Side-chain choices for a nanobody against a rubrerythrin diiron-binding domain-containing protein

The site on this rubrerythrin diiron-binding domain-containing protein poses a problem of mixed chemistry. Its helices and loops set aromatic and aliphatic side chains among charged and polar ones, and a binder must make up for the water it displaces from any polar group it covers.

Target sequence: MKLNTMAAVMTFITKVEEDSAGFYERCAERFPELRETFLSWSKENRRFEKTVKRTYYGVITDTIESNFSFEGLDTEKYEFDTELPQDADSSVIKKKAEEIERKIKEFYLKAAELSEGLLADIPRVLRKIAKKREERDLSL

Starting nanobody sequence: EVQLVESGGGLVQPGRSLTLSCAASGFLVEEKLMGWYRQAPGKQRELVAAILDTFLKYADSVKGRFTISRDNAKNSIYLQMNSLRPEDTALYYCAAIDLGLDKIYWGQGTQVTVSS

Structure prediction before any mutation:
């Protein structure tokens, strides 16, 4: 049992969005010809973090009751490494980005499932972001 | 421990302004989701305004008239209420929402009465 409150889920979302944004920023430095693409993805990830936080704060200010808990969400299968090997080429970057985006998408979908019926707009916002992650063109 | 002390309420004429203050102790106001709520006689307590970092939220009924602000040095939040109306009459509460503990701390409230 790892994450069993929405507050804990929000902490994990902050971590994955910040870590993945940092990964794309480092990719932008390594591959100048893709710099604008990677920086755009980093900026979008930080925007996703802000969107989820804003939605969450809006929901909890509208409720006067305590926060919500659920059966726990194990984070182990959603954790990822953002290390970029010194000699990584674009194929290595593509594979790592695919893994990162898949894990983040899957986490958002699971968190949306667990928060269904409990947190007003939260599940919808989480699913919208998951869809945007899935639609990101990683063909580089 | 955690305490919230509101002040600045009173009787004012319609159209006038009033500033509410909430002094916090036991925590830093910049670390919690802070808000103003109000409760009129016979009604449920409702959100008026909330602030955390860059997040701001206002009830539709007060948008453009009320402004929430935070002063970290005085460990306080404020509610500037302009163009007051009789329907703004209520007991106003400061609230601190502890996101980590899923708990809301309430002050004792300060009465605002808008009447001719």
């Amino acid at each position: 049992m790892k994450l069993n409150t929405m507050a804990a889920v929000m902490t994990f979302i902050t971590k994955v969005e910040e870590d993945s944004a940092g990964f794309y920023e480092r990719c932008a430095e390594r591959f100048p010809e893709l710099r604008e693409t990677f920086l755009s993805w980093s900026k979008e990830n930080r925007r996703f973090e802000k969107t989820v936080k804003r939605t969450y704060y809006g929901v909890i200010t509208d409720t006067i009751e305590s926060n919500f808990s659920f059966e726990g969400l194990d984070t182990e299968k959603y954790e990822f490494d953002t290390e970029l090997p010194q000699d990584a080429d674009s194929s290595v970057i593509k594979k790592k980005a695919e893994e990162i985006e898949r894990k983040i998408k899957e986490f958002y979908l699971k968190a949306a499932e667990l928060s269904e019926g409990l947190l007003a707009d939260i599940p919808r916002v989480l699913r919208k972001i998951a869809k945007k992650r899935e639609e990101r063109d990683l063909s580089l | 421990e955690v305490q919230l002390v509101e002040s600045g309420g009173g009787l004012v004429q319609p159209g006038r302004s009033l500033t509410l203050s909430c002094a916090a102790s036991g925590f830093l106001v910049e670390e919690k989701l802070m808000g103003w709520y109000r409760q009129a006689p016979g009604k449920q307590r409702e959100l008026v305004a909330a602030i955390l970092d860059t997040f701001l939220k206002y009830a539709d009924s007060v948008k453009g008239r009320f402004t929430i602000s935070r002063d970290n040095a005085k460990n306080s939040i404020y509610l500037q209420m302009n163009s007051l109306r009789p329907e703004d009459t209520a007991l106003y509460y400061c609230a601190a929402i502890d996101l980590g503990l899923d708990k809301i701390y309430w002050g004792q409230g300060t009465q605002v009465t808008v009447s001719s």

Every structure and outcome here comes from calculation, and none from a binding experiment. Residues are numbered sequentially along each chain, without an antibody numbering scheme. Each mutant is made from and compared with the reference, meaning the best design so far. CDR1, CDR2 and CDR3 are the nanobody's variable loops.

1. What does I97Y, in the binder's CDR3, do? Result: The mutant is predicted to bind better. I97 only grazes target I60 and T61, whereas Y97 rests against both and hydrogen bonds to the backbone of I60. The longer side chain probably closes a gap while giving its hydroxyl a partner. I97Y is carried forward.

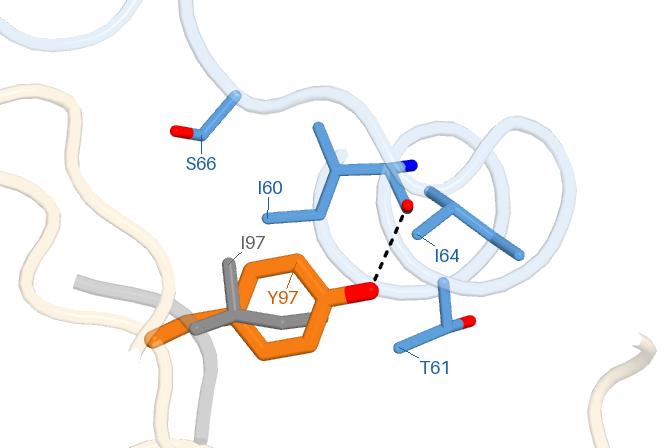
I97Y, with the old side chain in gray, the new one in orange, and target I60, T61, I64 and S66 in blue. In every panel, a dashed line is a polar contact in that particular model; the text follows the consensus of the predictions, so the two can differ.

2. How does F55D, in CDR2, fare? Result: It is strongly disfavored by the calculation. F55 lies against target R54, Y57 and G58, but with aspartate no reliable binding arrangement emerges. A carboxylate may be costly to bury against this partly nonpolar patch, even with an arginine nearby. F55 stays.

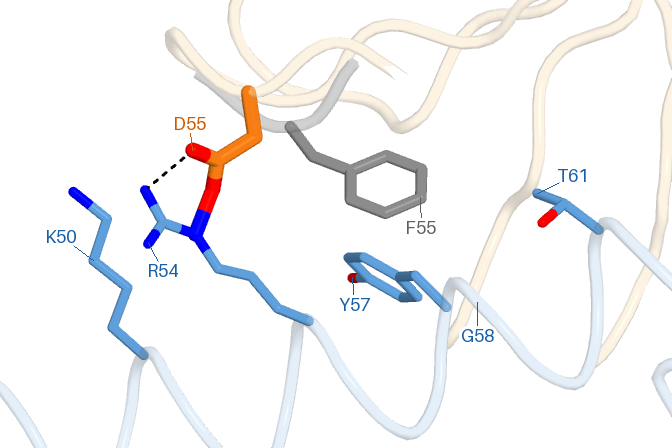
F55D with target K50, R54, Y57, G58 and T61.

3. What follows from K57F, also in CDR2? Result: This mutant is expected to be a much weaker binder. Binder K57 forms a salt bridge with target D62 and a hydrogen bond to the backbone of target G58. Phenylalanine can supply neither, which may be why the mutant cannot be placed on the target with confidence. K57 stays.

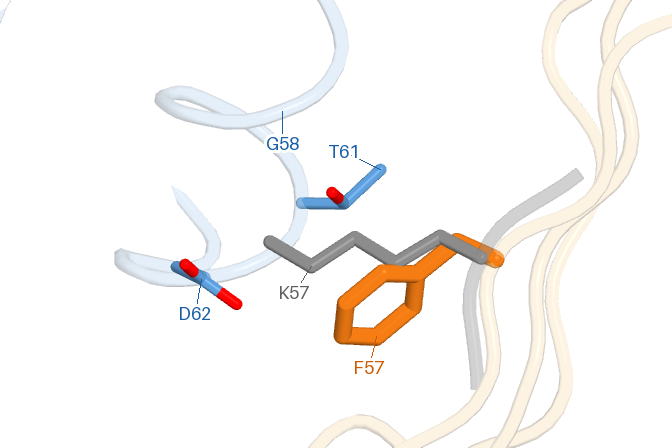
K57F laid onto the earlier design's pose, with target G58, T61 and D62.

4. What is the effect of A50V in CDR2? Result: The replacement is expected to reduce affinity and is dropped. Valine touches target T61 as alanine does, but binder L47 loses T61 and binder F55 loses target G58. The added bulk seems to push neighboring side chains off the helix.

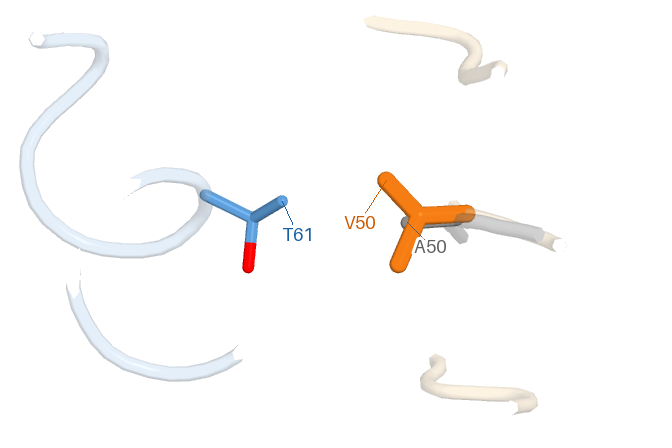
A50V beside target T61.

5. How does D102Y, in CDR3, compare? Result: Predicted binding is about the same, so D102 stays. Tyrosine keeps the aspartate's contact with target N67, reaches target T5 and makes a backbone hydrogen bond to target S66. These additions bring no clear benefit, and the contacts alone do not show why.

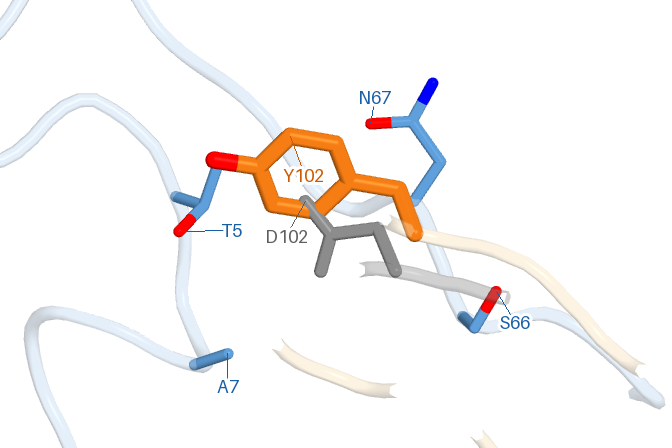
D102Y with target T5, A7, S66 and N67.

6. What happens with L33V in CDR1? Result: The mutant is a far poorer predicted binder. L33 spans target Y57, I60 and T61, while valine reaches only Y57. Being a carbon shorter, it probably leaves a hollow in the nonpolar packing. L33 is kept.

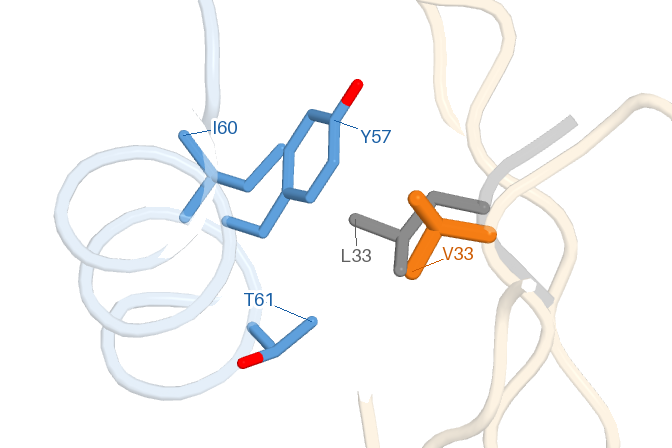
L33V with target Y57, I60 and T61.

7. And L33F, at the same position? Result: It is predicted to bind worse, and L33 again stays. The ring touches target Y57 and T61 but misses I60. Binder K57 gains a hydrogen bond to target T61 and binder L99 reaches target M10, yet binder A50 loses T61 and binder F55 loses target Y57 and G58. The ring appears to fit only by disturbing CDR2.

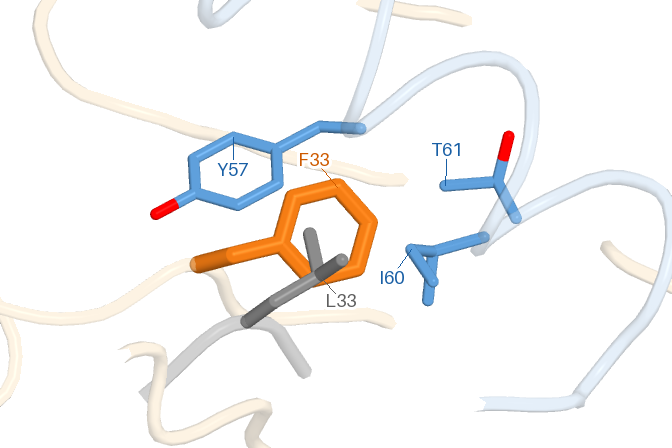
L33F with target Y57, I60 and T61.

8. What does L52W do in CDR2? Result: It is expected to enhance affinity. Leucine touches only target Y57, whereas tryptophan also covers target K50, K53 and R54, whose long aliphatic stems and positive charges can both suit an indole ring. Elsewhere, binder D53 gains a salt bridge with target K50, binder K57 a hydrogen bond to target T61, and binder L99 a contact with target M10, although binder F55 loses target G58. L52W joins I97Y in the reference.

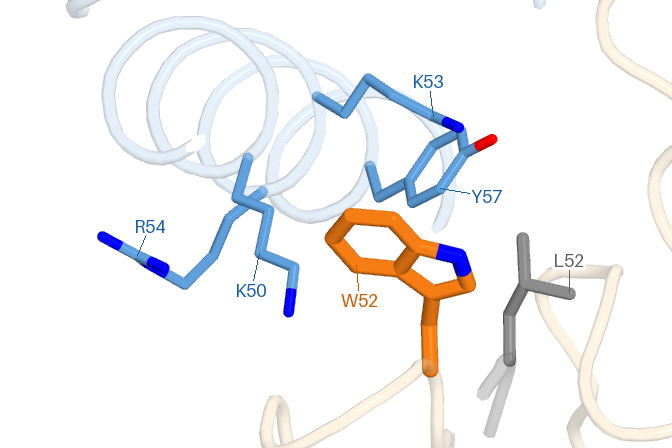
L52W with target K50, K53, R54 and Y57.

9. How does Y97F fare in CDR3? Result: The mutant is predicted to bind far worse. In the current reference, Y97 hydrogen bonds to target Y56 and lies against target Y56, Y57, I60 and S66. Phenylalanine meets only target I60 and T61. Binder W52 and D53 also lose target K50, and binder L99 trades target A7 for Y57. Since only the hydroxyl is removed, it probably anchors the ring. Y97 stays.

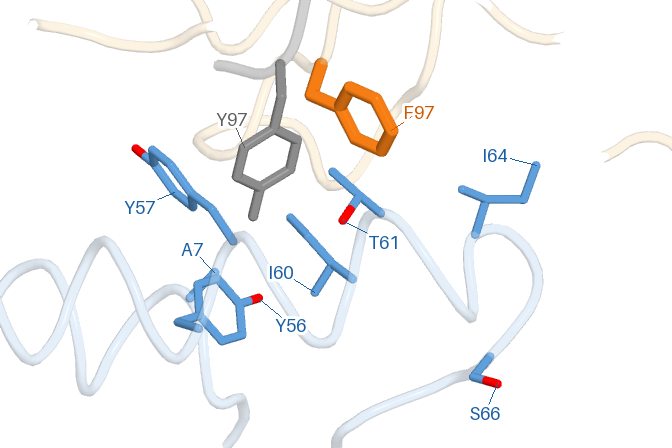
Y97F with target A7, Y56, Y57, I60, T61, I64 and S66.

10. What comes of L33I in CDR1? Result: The calculation strongly disfavors it, so L33 remains. In place of leucine's fit against target Y57, I60 and T61, there is no dependable model of the complex. The two side chains are isomers, which suggests that shape matters here and that branching next to the backbone fits poorly.

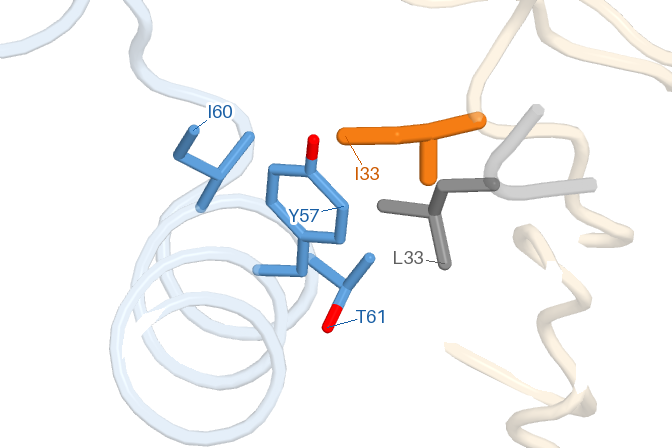
L33I with target Y57, I60 and T61.

11. How does F55Q, in CDR2, compare? Result: Expected affinity is essentially unchanged, and F55 stays. In this reference F55 touches only target R54, which glutamine merely brushes. Binder W52 loses target K50 and K53, and binder D53 its salt bridge, while binder D102 gains a hydrogen bond to the backbone of target N67. The phenyl ring may contribute little here, so that a neutral polar side chain can stand in.

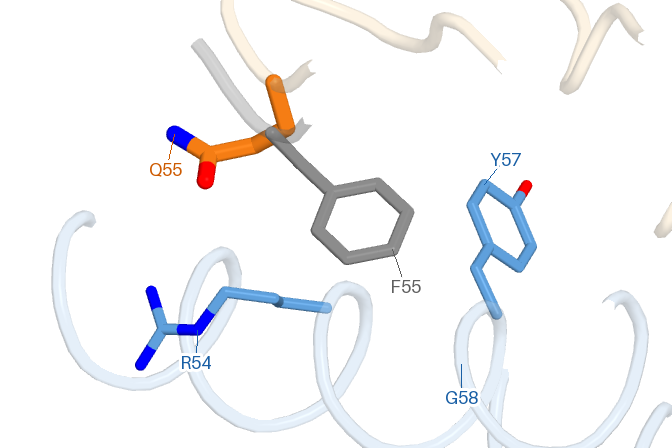
F55Q with target R54, Y57 and G58.

12. And F55W? Result: This mutant is a better predicted binder. Tryptophan extends the contact from target R54 to Y57 and G58, probably because its broad ring can lie close to the helix where glycine leaves room. Binder D102 gains a hydrogen bond to the backbone of target N67, while binder Y97 loses target S66. The reference becomes L52W/F55W/I97Y.

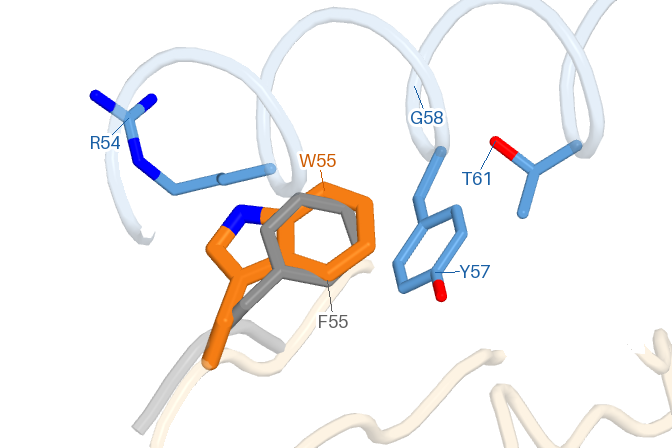
F55W with target R54, Y57, G58 and T61.

13. What is the effect of L99F in CDR3? Result: It is disfavored by the calculation, and L99 is kept. Leucine touches target A7, M10 and Y56, and phenylalanine adds target T11, K53 and Y57. Binder Y97 regains target S66, but Y37 in the binder's framework loses its hydrogen bond to the backbone of target T61. The larger ring may shift the nanobody enough to outweigh the extra packing.

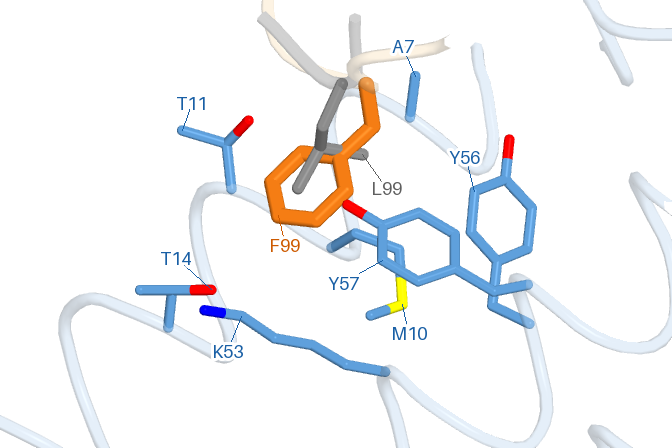
L99F with target A7, M10, T11, T14, K53, Y56 and Y57.

14. What happens with D102S in CDR3? Result: The replacement is expected to reduce affinity sharply. Serine keeps the backbone hydrogen bond to target S66 but loses the aspartate's contact with target A7 and its hydrogen bond to the backbone of target N67. Binder Y97 also leaves target Y56 and Y57 for T61, giving up its hydrogen bond. Since tyrosine is tolerated at 102 in an earlier reference, the small size of serine is a likelier cause than the missing charge. D102 stays.

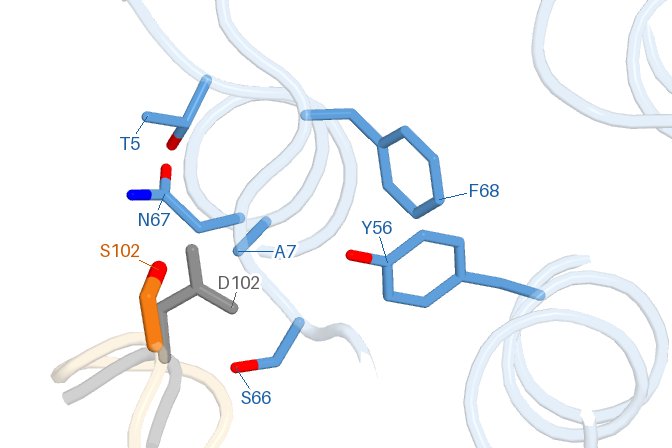
D102S with target T5, A7, Y56, S66, N67 and F68.

15. How does K57R fare in CDR2? Result: It is predicted to bind about as well as the reference, which keeps K57. Arginine preserves the salt bridge with target D62 but lacks lysine's hydrogen bonds to target T61 and the G58 backbone. The positive charge therefore seems to be the main requirement.

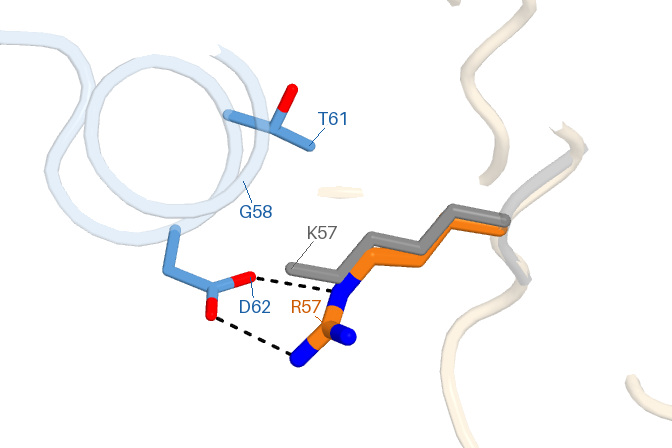
K57R with target G58, T61 and D62.

16. What does Y97V do in CDR3? Result: The mutant is expected to be a far weaker binder and is set aside. Valine retains target I60 but loses the packing with target Y56 and Y57 and the hydrogen bond to Y56. Binder D102 also loses its hydrogen bonds to target S66 and N67, which suggests that positions 97 and 102 hold each other in place.

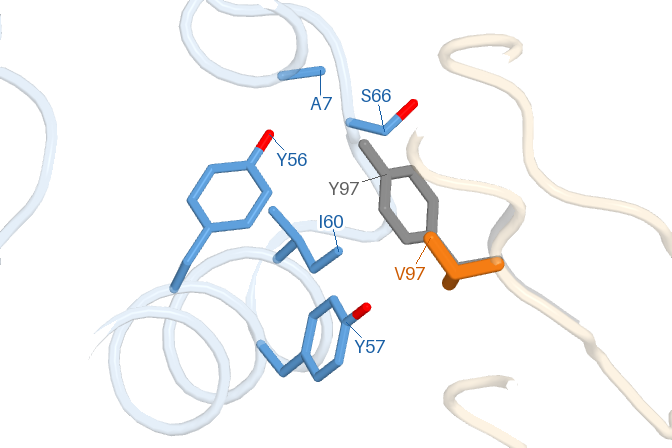
Y97V with target A7, Y56, Y57, I60 and S66.

17. What follows from K57Y in CDR2? Result: It is a much poorer predicted binder, so K57 stays. Lysine engages target G58, T61 and D62, whereas the mutant yields no trustworthy complex. Tyrosine can donate a hydrogen bond, but that apparently cannot replace a positive charge on a flexible chain.

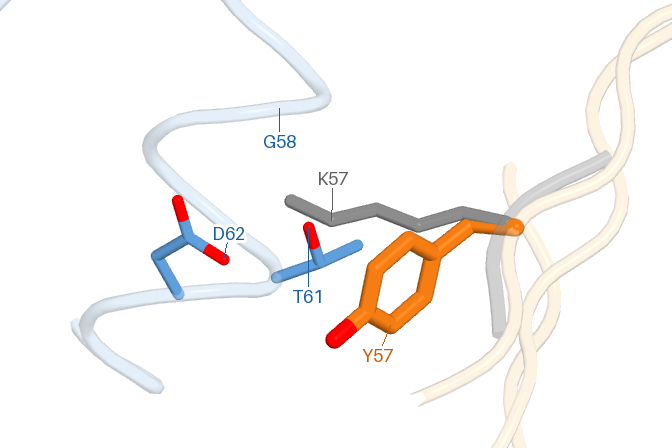
K57Y laid onto the earlier design's pose, with target G58, T61 and D62.

18. And K57E? Result: This mutant is predicted to bind far worse and is not kept. Its position on the target is too uncertain to assign contacts. Glutamate would put a negative charge where lysine pairs with target D62, presumably turning attraction into repulsion.

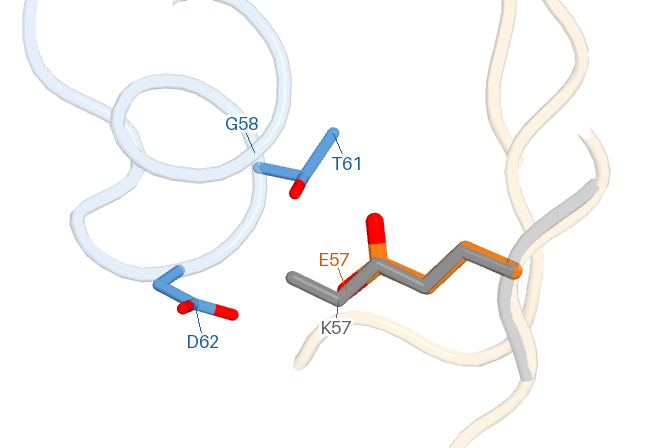
K57E laid onto the earlier design's pose, with target G58, T61 and D62.

The best design of the series is L52W/F55W/I97Y. It is predicted to bind far better than the starting nanobody, and its interface is modelled with confidence.

Final sequence: EVQLVESGGGLVQPGRSLTLSCAASGFLVEEKLMGWYRQAPGKQRELVAAIWDTWLKYADSVKGRFTISRDNAKNSIYLQMNSLRPEDTALYYCAAYDLGLDKIYWGQGTQVTVSS

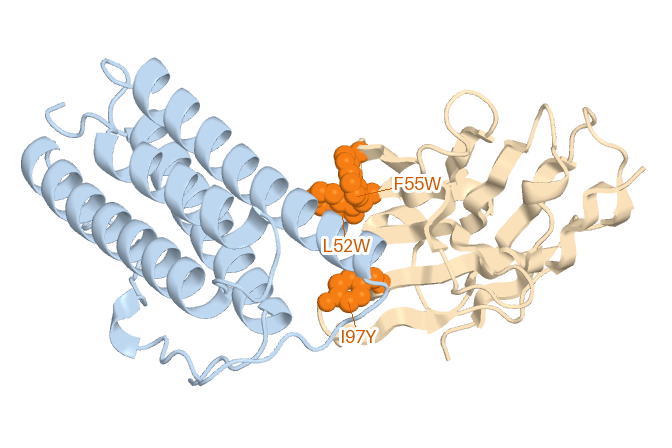
The whole final complex, with the target in pale blue, the binder in pale orange and the side chains of L52W/F55W/I97Y as orange spheres.

Against this target, the predictions favor broad aromatic side chains in CDR2, with W52 over target K50, K53, R54 and Y57, and W55 over target R54, Y57 and G58. Charge pairs flank these rings: binder D53 meets target K50, and lysine or arginine at binder position 57 meets target D62. In CDR3 they favor tyrosine at 97, whose hydroxyl reaches target Y56, supported by aspartate at 102, where tyrosine is also tolerated in an earlier reference. Leucine suits binder positions 33 and 99, and alanine suits 50. The binder's framework residues Y37, R45, L47 and W106 complete the interface around target T61 and I64, though no mutant tests them.

The predictions argue against a negative charge at binder position 55 or 57, an aromatic ring at 57, loss of the hydroxyl at 97, serine at 102, and valine or isoleucine at 33. They also disfavor added bulk at 33, 50 and 99, where the larger side chains tried cost contacts elsewhere in the interface.